# Minibinder replacements against a Lentilactobacillus senioris NAD(P)-binding protein

The target was an NAD(P)-binding domain-containing protein from *Lentilactobacillus senioris*, possibly just one domain of it. The site consisted mostly of loops, edged by helices.

Target sequence: MTKLLIIGAKGSLQQAVAANVLAELEAEITLFDQNLNLEDVTNEMREKVVTGEISDEPLLASAMREQDIVFLAVNGNNQAVETIINQMKQAKVERLILVLPREISNEVAINDTVENSGLNYTILRPDWLPLDVASPEEVRHQIAQIATRIVQDPQNYQTESMEIN

Starting binder, 83 residues: SQKEEDRKEAERRLKALKKMTEYIEKNIISDPNVSEESKELYKKYQEVAEEFMKNLDDPEKLKELMSELVDMFIELDEEYHRQ

Predicted complex (target, then binder):
Amino acid sequence: MTKLLIIGAKGSLQQAVAANVLAELEAEITLFDQNLNLEDVTNEMREKVVTGEISDEPLLASAMREQDIVFLAVNGNNQAVETIINQMKQAKVERLILVLPREISNEVAINDTVENSGLNYTILRPDWLPLDVASPEEVRHQIAQIATRIVQDPQNYQTESMEIN
Amino acid sequence: SQKEEDRKEAERRLKALKKMTEYIEKNIISDPNVSEESKELYKKYQEVAEEFMKNLDDPEKLKELMSELVDMFIELDEEYHRQ
């Protein structure tokens, strides 16, 4: 059974990913965020909750144990990305799904950090700014579908960077 | 010319600002149950949007302010869905 760690799991994108994975696959999900409660869990048998901050390194290390894949949507904080990558390396978690929206702060630095990490990454690049692209709900749906395909077969989209339109 | 390219980028960013603001007002702020934290984030977003509108002829400033607006848009959408 594939084990997926979702960081920032309270977010709408992260919830859409969790819901689609649980609906389509026999996977186990660990939800990691500061303000998680029982209402954030839709399947108590296959979802685990870890409530805390990325800066709590022992807690994050515990959440990383035995994970196959990490899902991370960034918000411009490159130091948080570096911390998560270091913890992934220490736990020997090699597969990273990273969502990097266009024009956020530190976009180039975060890209370089991930591409130089040595991890088996996939970078998804939604564009929330364009005149003719899908709404944020449609973008969340597309990302959830791609993440589900990676959880189903981790060799899909290896070391790729993809624009989500 | 560089001046023409700068105008095209300003127009693109202005359209993006309008779409982000319409989304926030239609889908987040219109909800009578929206949190005070989301309202405070939107007030900060509006202040940066006002600064954006004052600098339409400064391409480097527009790029900087657009990055702030996109960051706030993402944060506001996440905060709303957390409540």

The binder's helix 1 lay along target Leu129 to Pro136. Its helix 3 crossed target Pro101 to Ser105 and Trp128, and its tail reached target Lys10 and Asp33. All structures and binding changes here were computed, not observed in an experiment. Each design was compared with the parent, meaning the best binder up to that point.

## Helix 1 and the target's Leu129–Pro136 stretch

For Lys15→Tyr with Lys19→Phe, the model reported impaired binding. In the parent, Lys15 packed against target Leu131 and Lys19 hydrogen-bonded to the backbone of target Pro130. Phenylalanine cannot make that bond, which may have mattered, but the variant had no reliable pose to check.

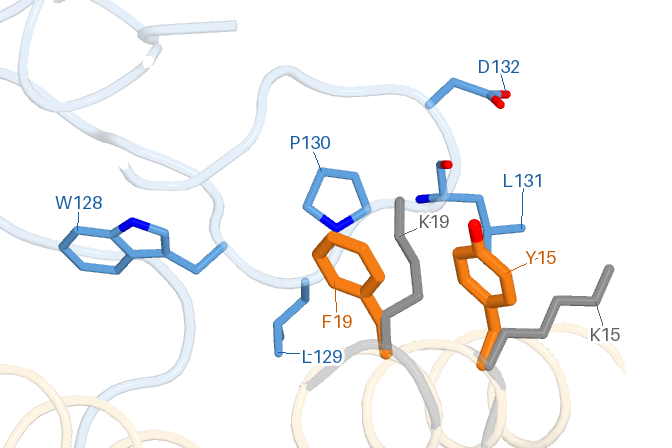
Lys15→Tyr and Lys19→Phe overlaid on the parent's pose near target Trp128 to Asp132, with old side chains gray, new ones orange and target residues blue. In every panel, a dashed line is a polar contact in that particular model; the text goes by what most predictions agree on, which may be fewer bonds.

All told, the Lys19→Arg design was predicted to bind more weakly. Its placement was uncertain, but keeping the charge was evidently not enough. Perhaps arginine's broad tip fitted the backbone of target Pro130 less well than lysine's amine.

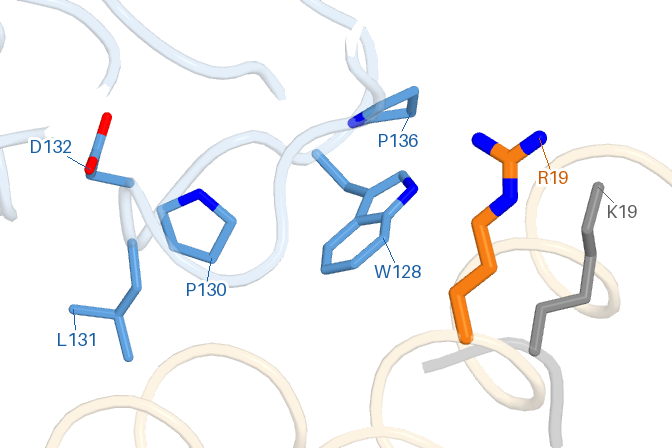
Lys19→Arg near target Pro130, Leu131 and Asp132.

Once Arg13→Gln and Tyr23→Val were made, the modelled grip was looser than the parent's. Arg13 had formed a salt bridge with target Glu103, and Tyr23 had rested on target Pro136. Losing either the charge or the ring could have been responsible, and no dependable pose emerged.

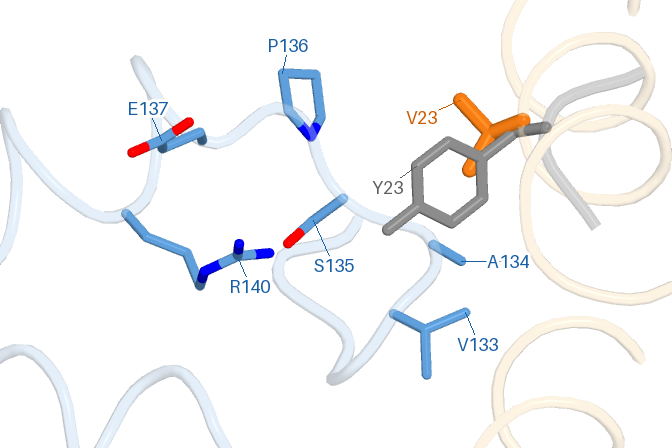
Tyr23→Val near target Ser135, Pro136 and Arg140.

## Helix 3 and the target's Glu103–Ser105 loop

Swapped into the parent, Ser67→Gly and Asp71→Ser boosted predicted binding. Ser67 had hydrogen-bonded to the backbone of target Glu103, whereas glycine only grazed the loop. Ser71 kept Asp71's bond to the backbone of target Ser105 but gave up its other contacts with that residue. The contacts did not explain the gain, though less bulk or less negative charge near Glu103 might have helped. This design became the parent.

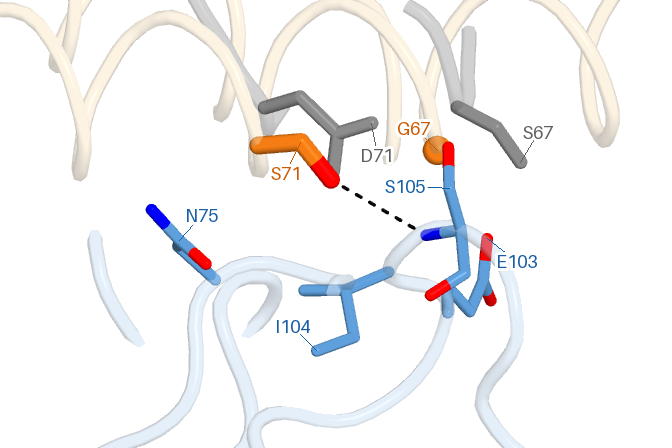
Ser67→Gly and Asp71→Ser beside target Glu103, Ile104 and Ser105.

With Arg13→Gln and Val70→Ser in the binder, expected affinity fell. The model could not settle on a pose. Glutamine lacked the charge to pair with target Glu103, and serine was a polar substitute for a valine that had packed against target Ile104. Arg13→Gln was never tried alone, so its share remained unclear.

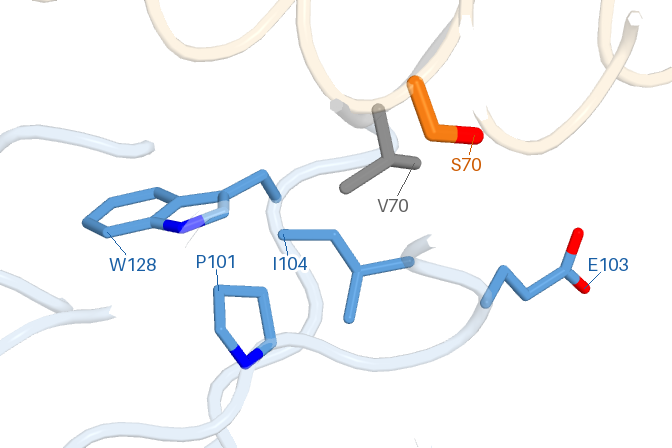
Val70→Ser near target Pro101, Ile104 and Trp128.

## The binder's C-terminal end

Within the binder, Glu78→Asp did not appreciably alter computed affinity. Glutamate had brushed target Gln14 and Asn75, and aspartate brushed target Gly11 and Ser12, while binder Met66 picked up packing on target Glu103. Trading one marginal contact for another seemed to matter little, and the parent stayed.

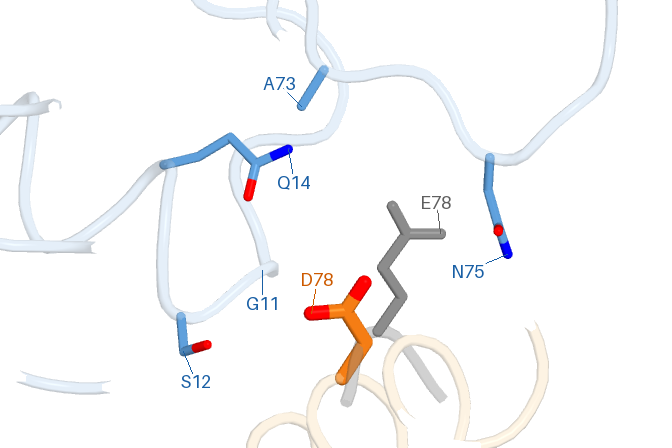
Glu78→Asp near target Gly11, Ser12, Gln14 and Asn75.

Model output for Glu78→His with Arg82→Tyr showed essentially unaltered binding. Tyr82 packed on target Asn35, abandoning arginine's packing on target Lys10 and salt bridge to target Asp33. His78 took up similar work, packing on target Lys10 and Gly11 and hydrogen-bonding to Asp33, so the replacements may have offset each other. Neither was kept.

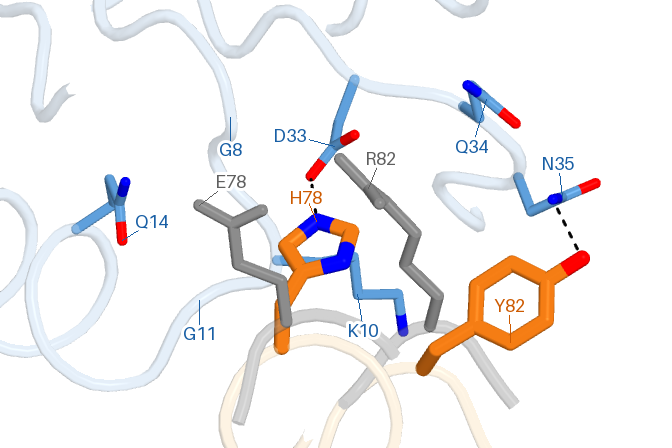
Glu78→His and Arg82→Tyr near target Lys10, Gly11, Asp33 and Asn35.

## Across both helices and the tail

The Gly67→Asp, Asp77→Ala design was predicted to bind far more weakly. It gave no trustworthy pose, but there were two plausible causes. Asp67 put a negative charge near target Glu103, and Ala77 could not make Asp77's hydrogen bonds to the side chain and backbone of target Ser12.

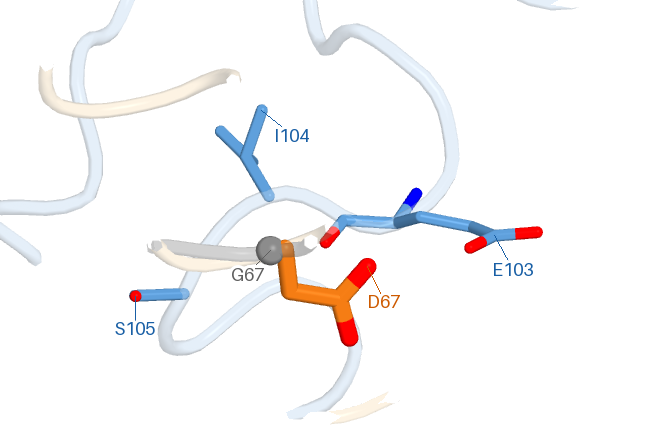
Gly67→Asp overlaid on the parent's pose beside target Glu103, Ile104 and Ser105.

After Lys19→Thr, Tyr23→Ser and Phe73→Trp, the modelled grip was about as tight as the parent's. The shorter helix 1 residues lost steady contact with the target: Lys19 had packed on Leu131, and Tyr23 had packed on Pro136 and hydrogen-bonded to Arg140. Trp73, however, packed against target Trp128, where phenylalanine had only grazed Pro136. Binder Glu75 and Glu78 also reached target Asn75, although binder Ile74 left target Pro101. Gains on helix 3 may have covered the losses on helix 1. The parent was retained.

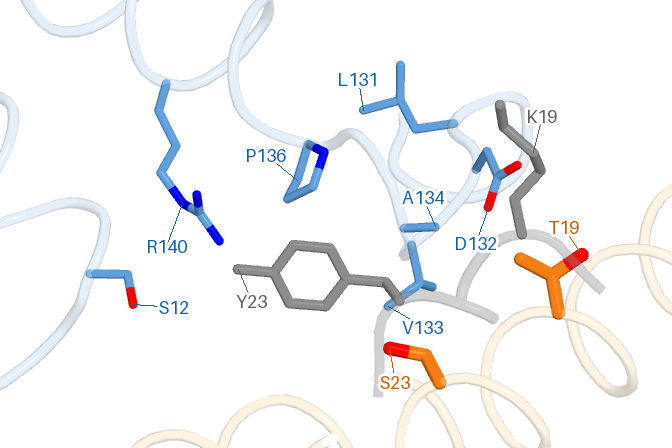
Lys19→Thr and Tyr23→Ser near target Leu131, Pro136 and Arg140.

Introduced together, Arg13→Lys and Glu78→Asp left predicted binding about level. Lys13 fell away from a salt bridge to a glancing contact with target Glu103, while Asp78 now hydrogen-bonded to the side chain and backbone of target Ser12. These effects may have balanced, and the pair was not carried forward.

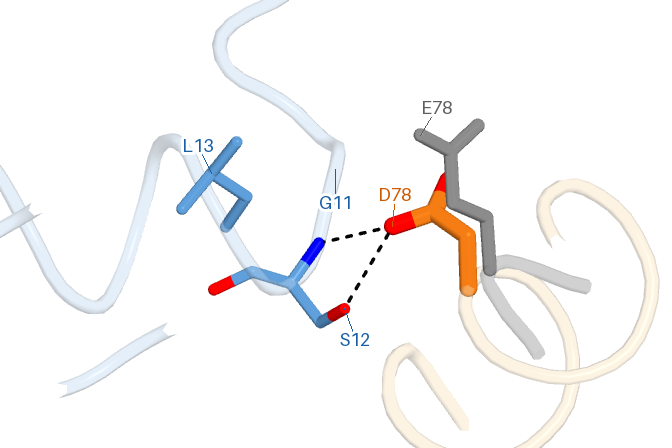
Glu78→Asp near target Gly11, Ser12 and Leu13, with the parent overlaid on the new pose.

When the binder carried Ala16→Val and Arg82→Glu, its expected affinity dropped. Ala16 had only just reached target Leu131, and without a reliable pose valine's effect was unreadable. Glu82 reversed the charge that had paired with target Asp33, making repulsion a reasonable suspect.

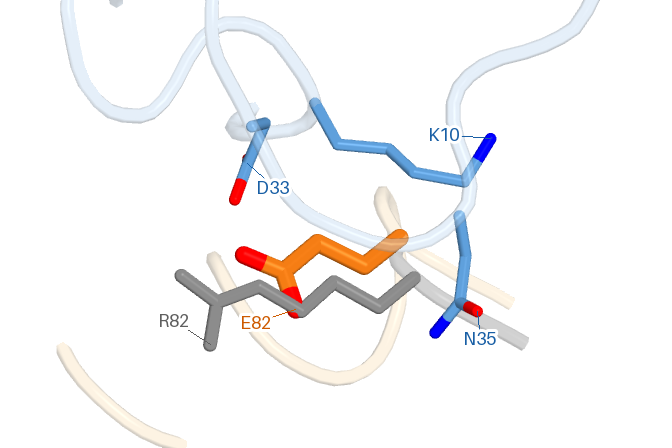
Arg82→Glu overlaid on the parent's pose near target Lys10, Asp33 and Asn35.

The combination of Tyr23→His, Phe73→Leu and Arg82→Lys greatly decreased computed affinity. The replacements looked fairly conservative, but they altered the residues meeting target Pro136, Arg140, Lys10 and Asp33 all at once. Shrinking positions 23 and 73 together might have left Pro136 poorly covered, though the pose was too uncertain to tell.

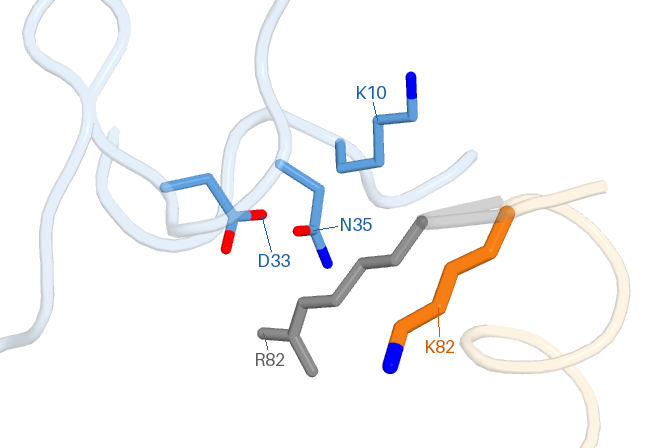
Arg82→Lys near target Lys10, Asp33 and Asn35.

## Helix 1 and the target's Asp127–Leu131 stretch

For Ala16→Lys, the model reported greatly improved binding. Where alanine had hardly met target Leu131, lysine formed a salt bridge with target Asp127 and a hydrogen bond to the backbone of target Leu129. Its length and charge apparently let it reach partners that alanine could not.

The pose shifted too. Binder Lys19 bonded to the backbone of target Val133, and binder Tyr23 added packing on target Leu129 and Ser135. Binder Arg13 lost its salt bridge to target Glu103, suggesting that this pairing was not essential. This design became the parent.

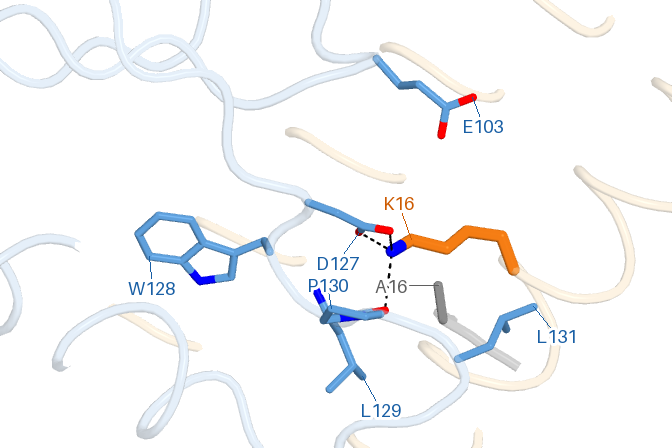
Ala16→Lys beside target Asp127, Trp128 and Leu129.

## Helix 3 and outlying positions on helix 1

All told, the design with Leu14→Lys, Gly67→Pro and Glu78→Asp was predicted to bind more strongly. Position 14 made no lasting target contact before or after, and Asp78 kept the bonds to target Ser12 that Glu78 made in this parent. Pro67 traded glycine's backbone hydrogen bond to target Ser105 for packing against target Ile104, a natural partner for a nonpolar ring.

Binder Arg13 also regained target Glu103, binder Met66 packed against that same residue, and binder Lys16 packed on target Leu129. Proline was a plausible contributor, but no design isolated it. All three replacements passed into the new parent.

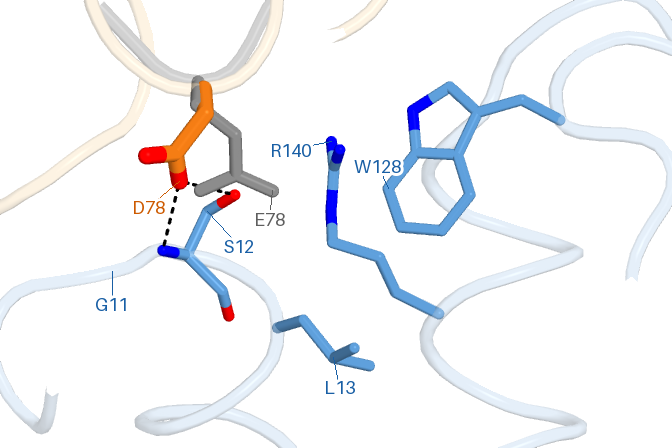
Glu78→Asp beside target Gly11, Ser12 and Leu13.

Once Tyr23→Arg and Glu68→Lys were made, the modelled grip was far looser than the parent's. Arg23 still packed on target Leu129 and Pro136 but lost Ser135, while position 68 only skimmed target Ser105 either way. Binder Met20 gained packing on Leu129 as binder Lys16 lost it, and binder Asp77 lost a hydrogen bond to target Trp128. The added positive charge may have unsettled the fit, though these modest changes did not fully explain so large a drop.

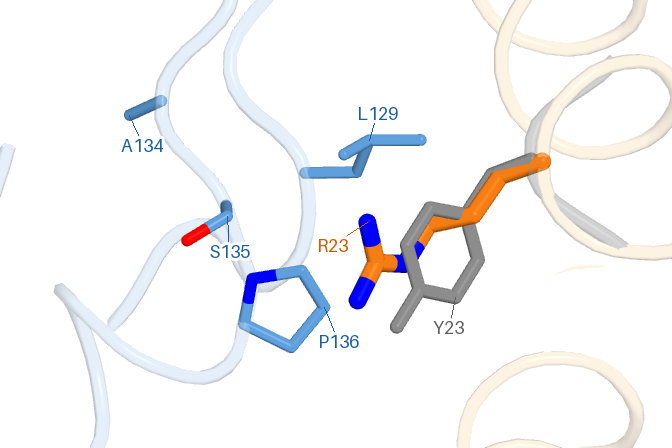
Tyr23→Arg beside target Leu129, Ser135 and Pro136.

## The whole interface

The best design carried Leu14→Lys, Ala16→Lys, Ser67→Pro (by way of glycine), Asp71→Ser and Glu78→Asp. It had a confidently modelled interface and was predicted to bind far better than the starting binder.

Final binder: SQKEEDRKEAERRKKKLKKMTEYIEKNIISDPNVSEESKELYKKYQEVAEEFMKNLDDPEKLKELMPELVSMFIELDDEYHRQ

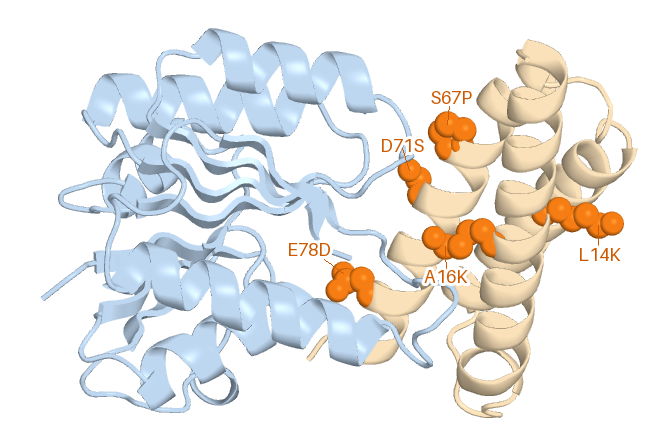
The final complex, with the target pale blue, the binder pale orange and side chains that differ from the start as orange spheres.

On helix 1, the predictions most clearly favored lysine at position 16, reaching target Asp127 and the Leu129 backbone. They preferred lysine to arginine at 19, along the backbone of target Pro130 to Val133. Tyr23 covered target Leu129, Ser135 and Pro136, and Arg12 and Arg13 paired with target Glu103.

On helix 3, the favored design had compact, uncharged residues facing the target: Pro67 against Ile104, Val70 against Glu103, and Ser71 bonding to Asn75 and Ser105. Hydrophobic Phe73 and Ile74 packed on target Trp128. Asp77 engaged target Trp128 and Arg140, and Asp78 bonded to target Ser12.

Beyond Lys19→Arg, the predicted losses all came from combined replacements, so the remaining cautions were tentative. The predictions leaned against acids at 67 or 82, glutamine at 13, serine at 70 and alanine at 77. They also discouraged replacing Tyr23 without adding contacts elsewhere.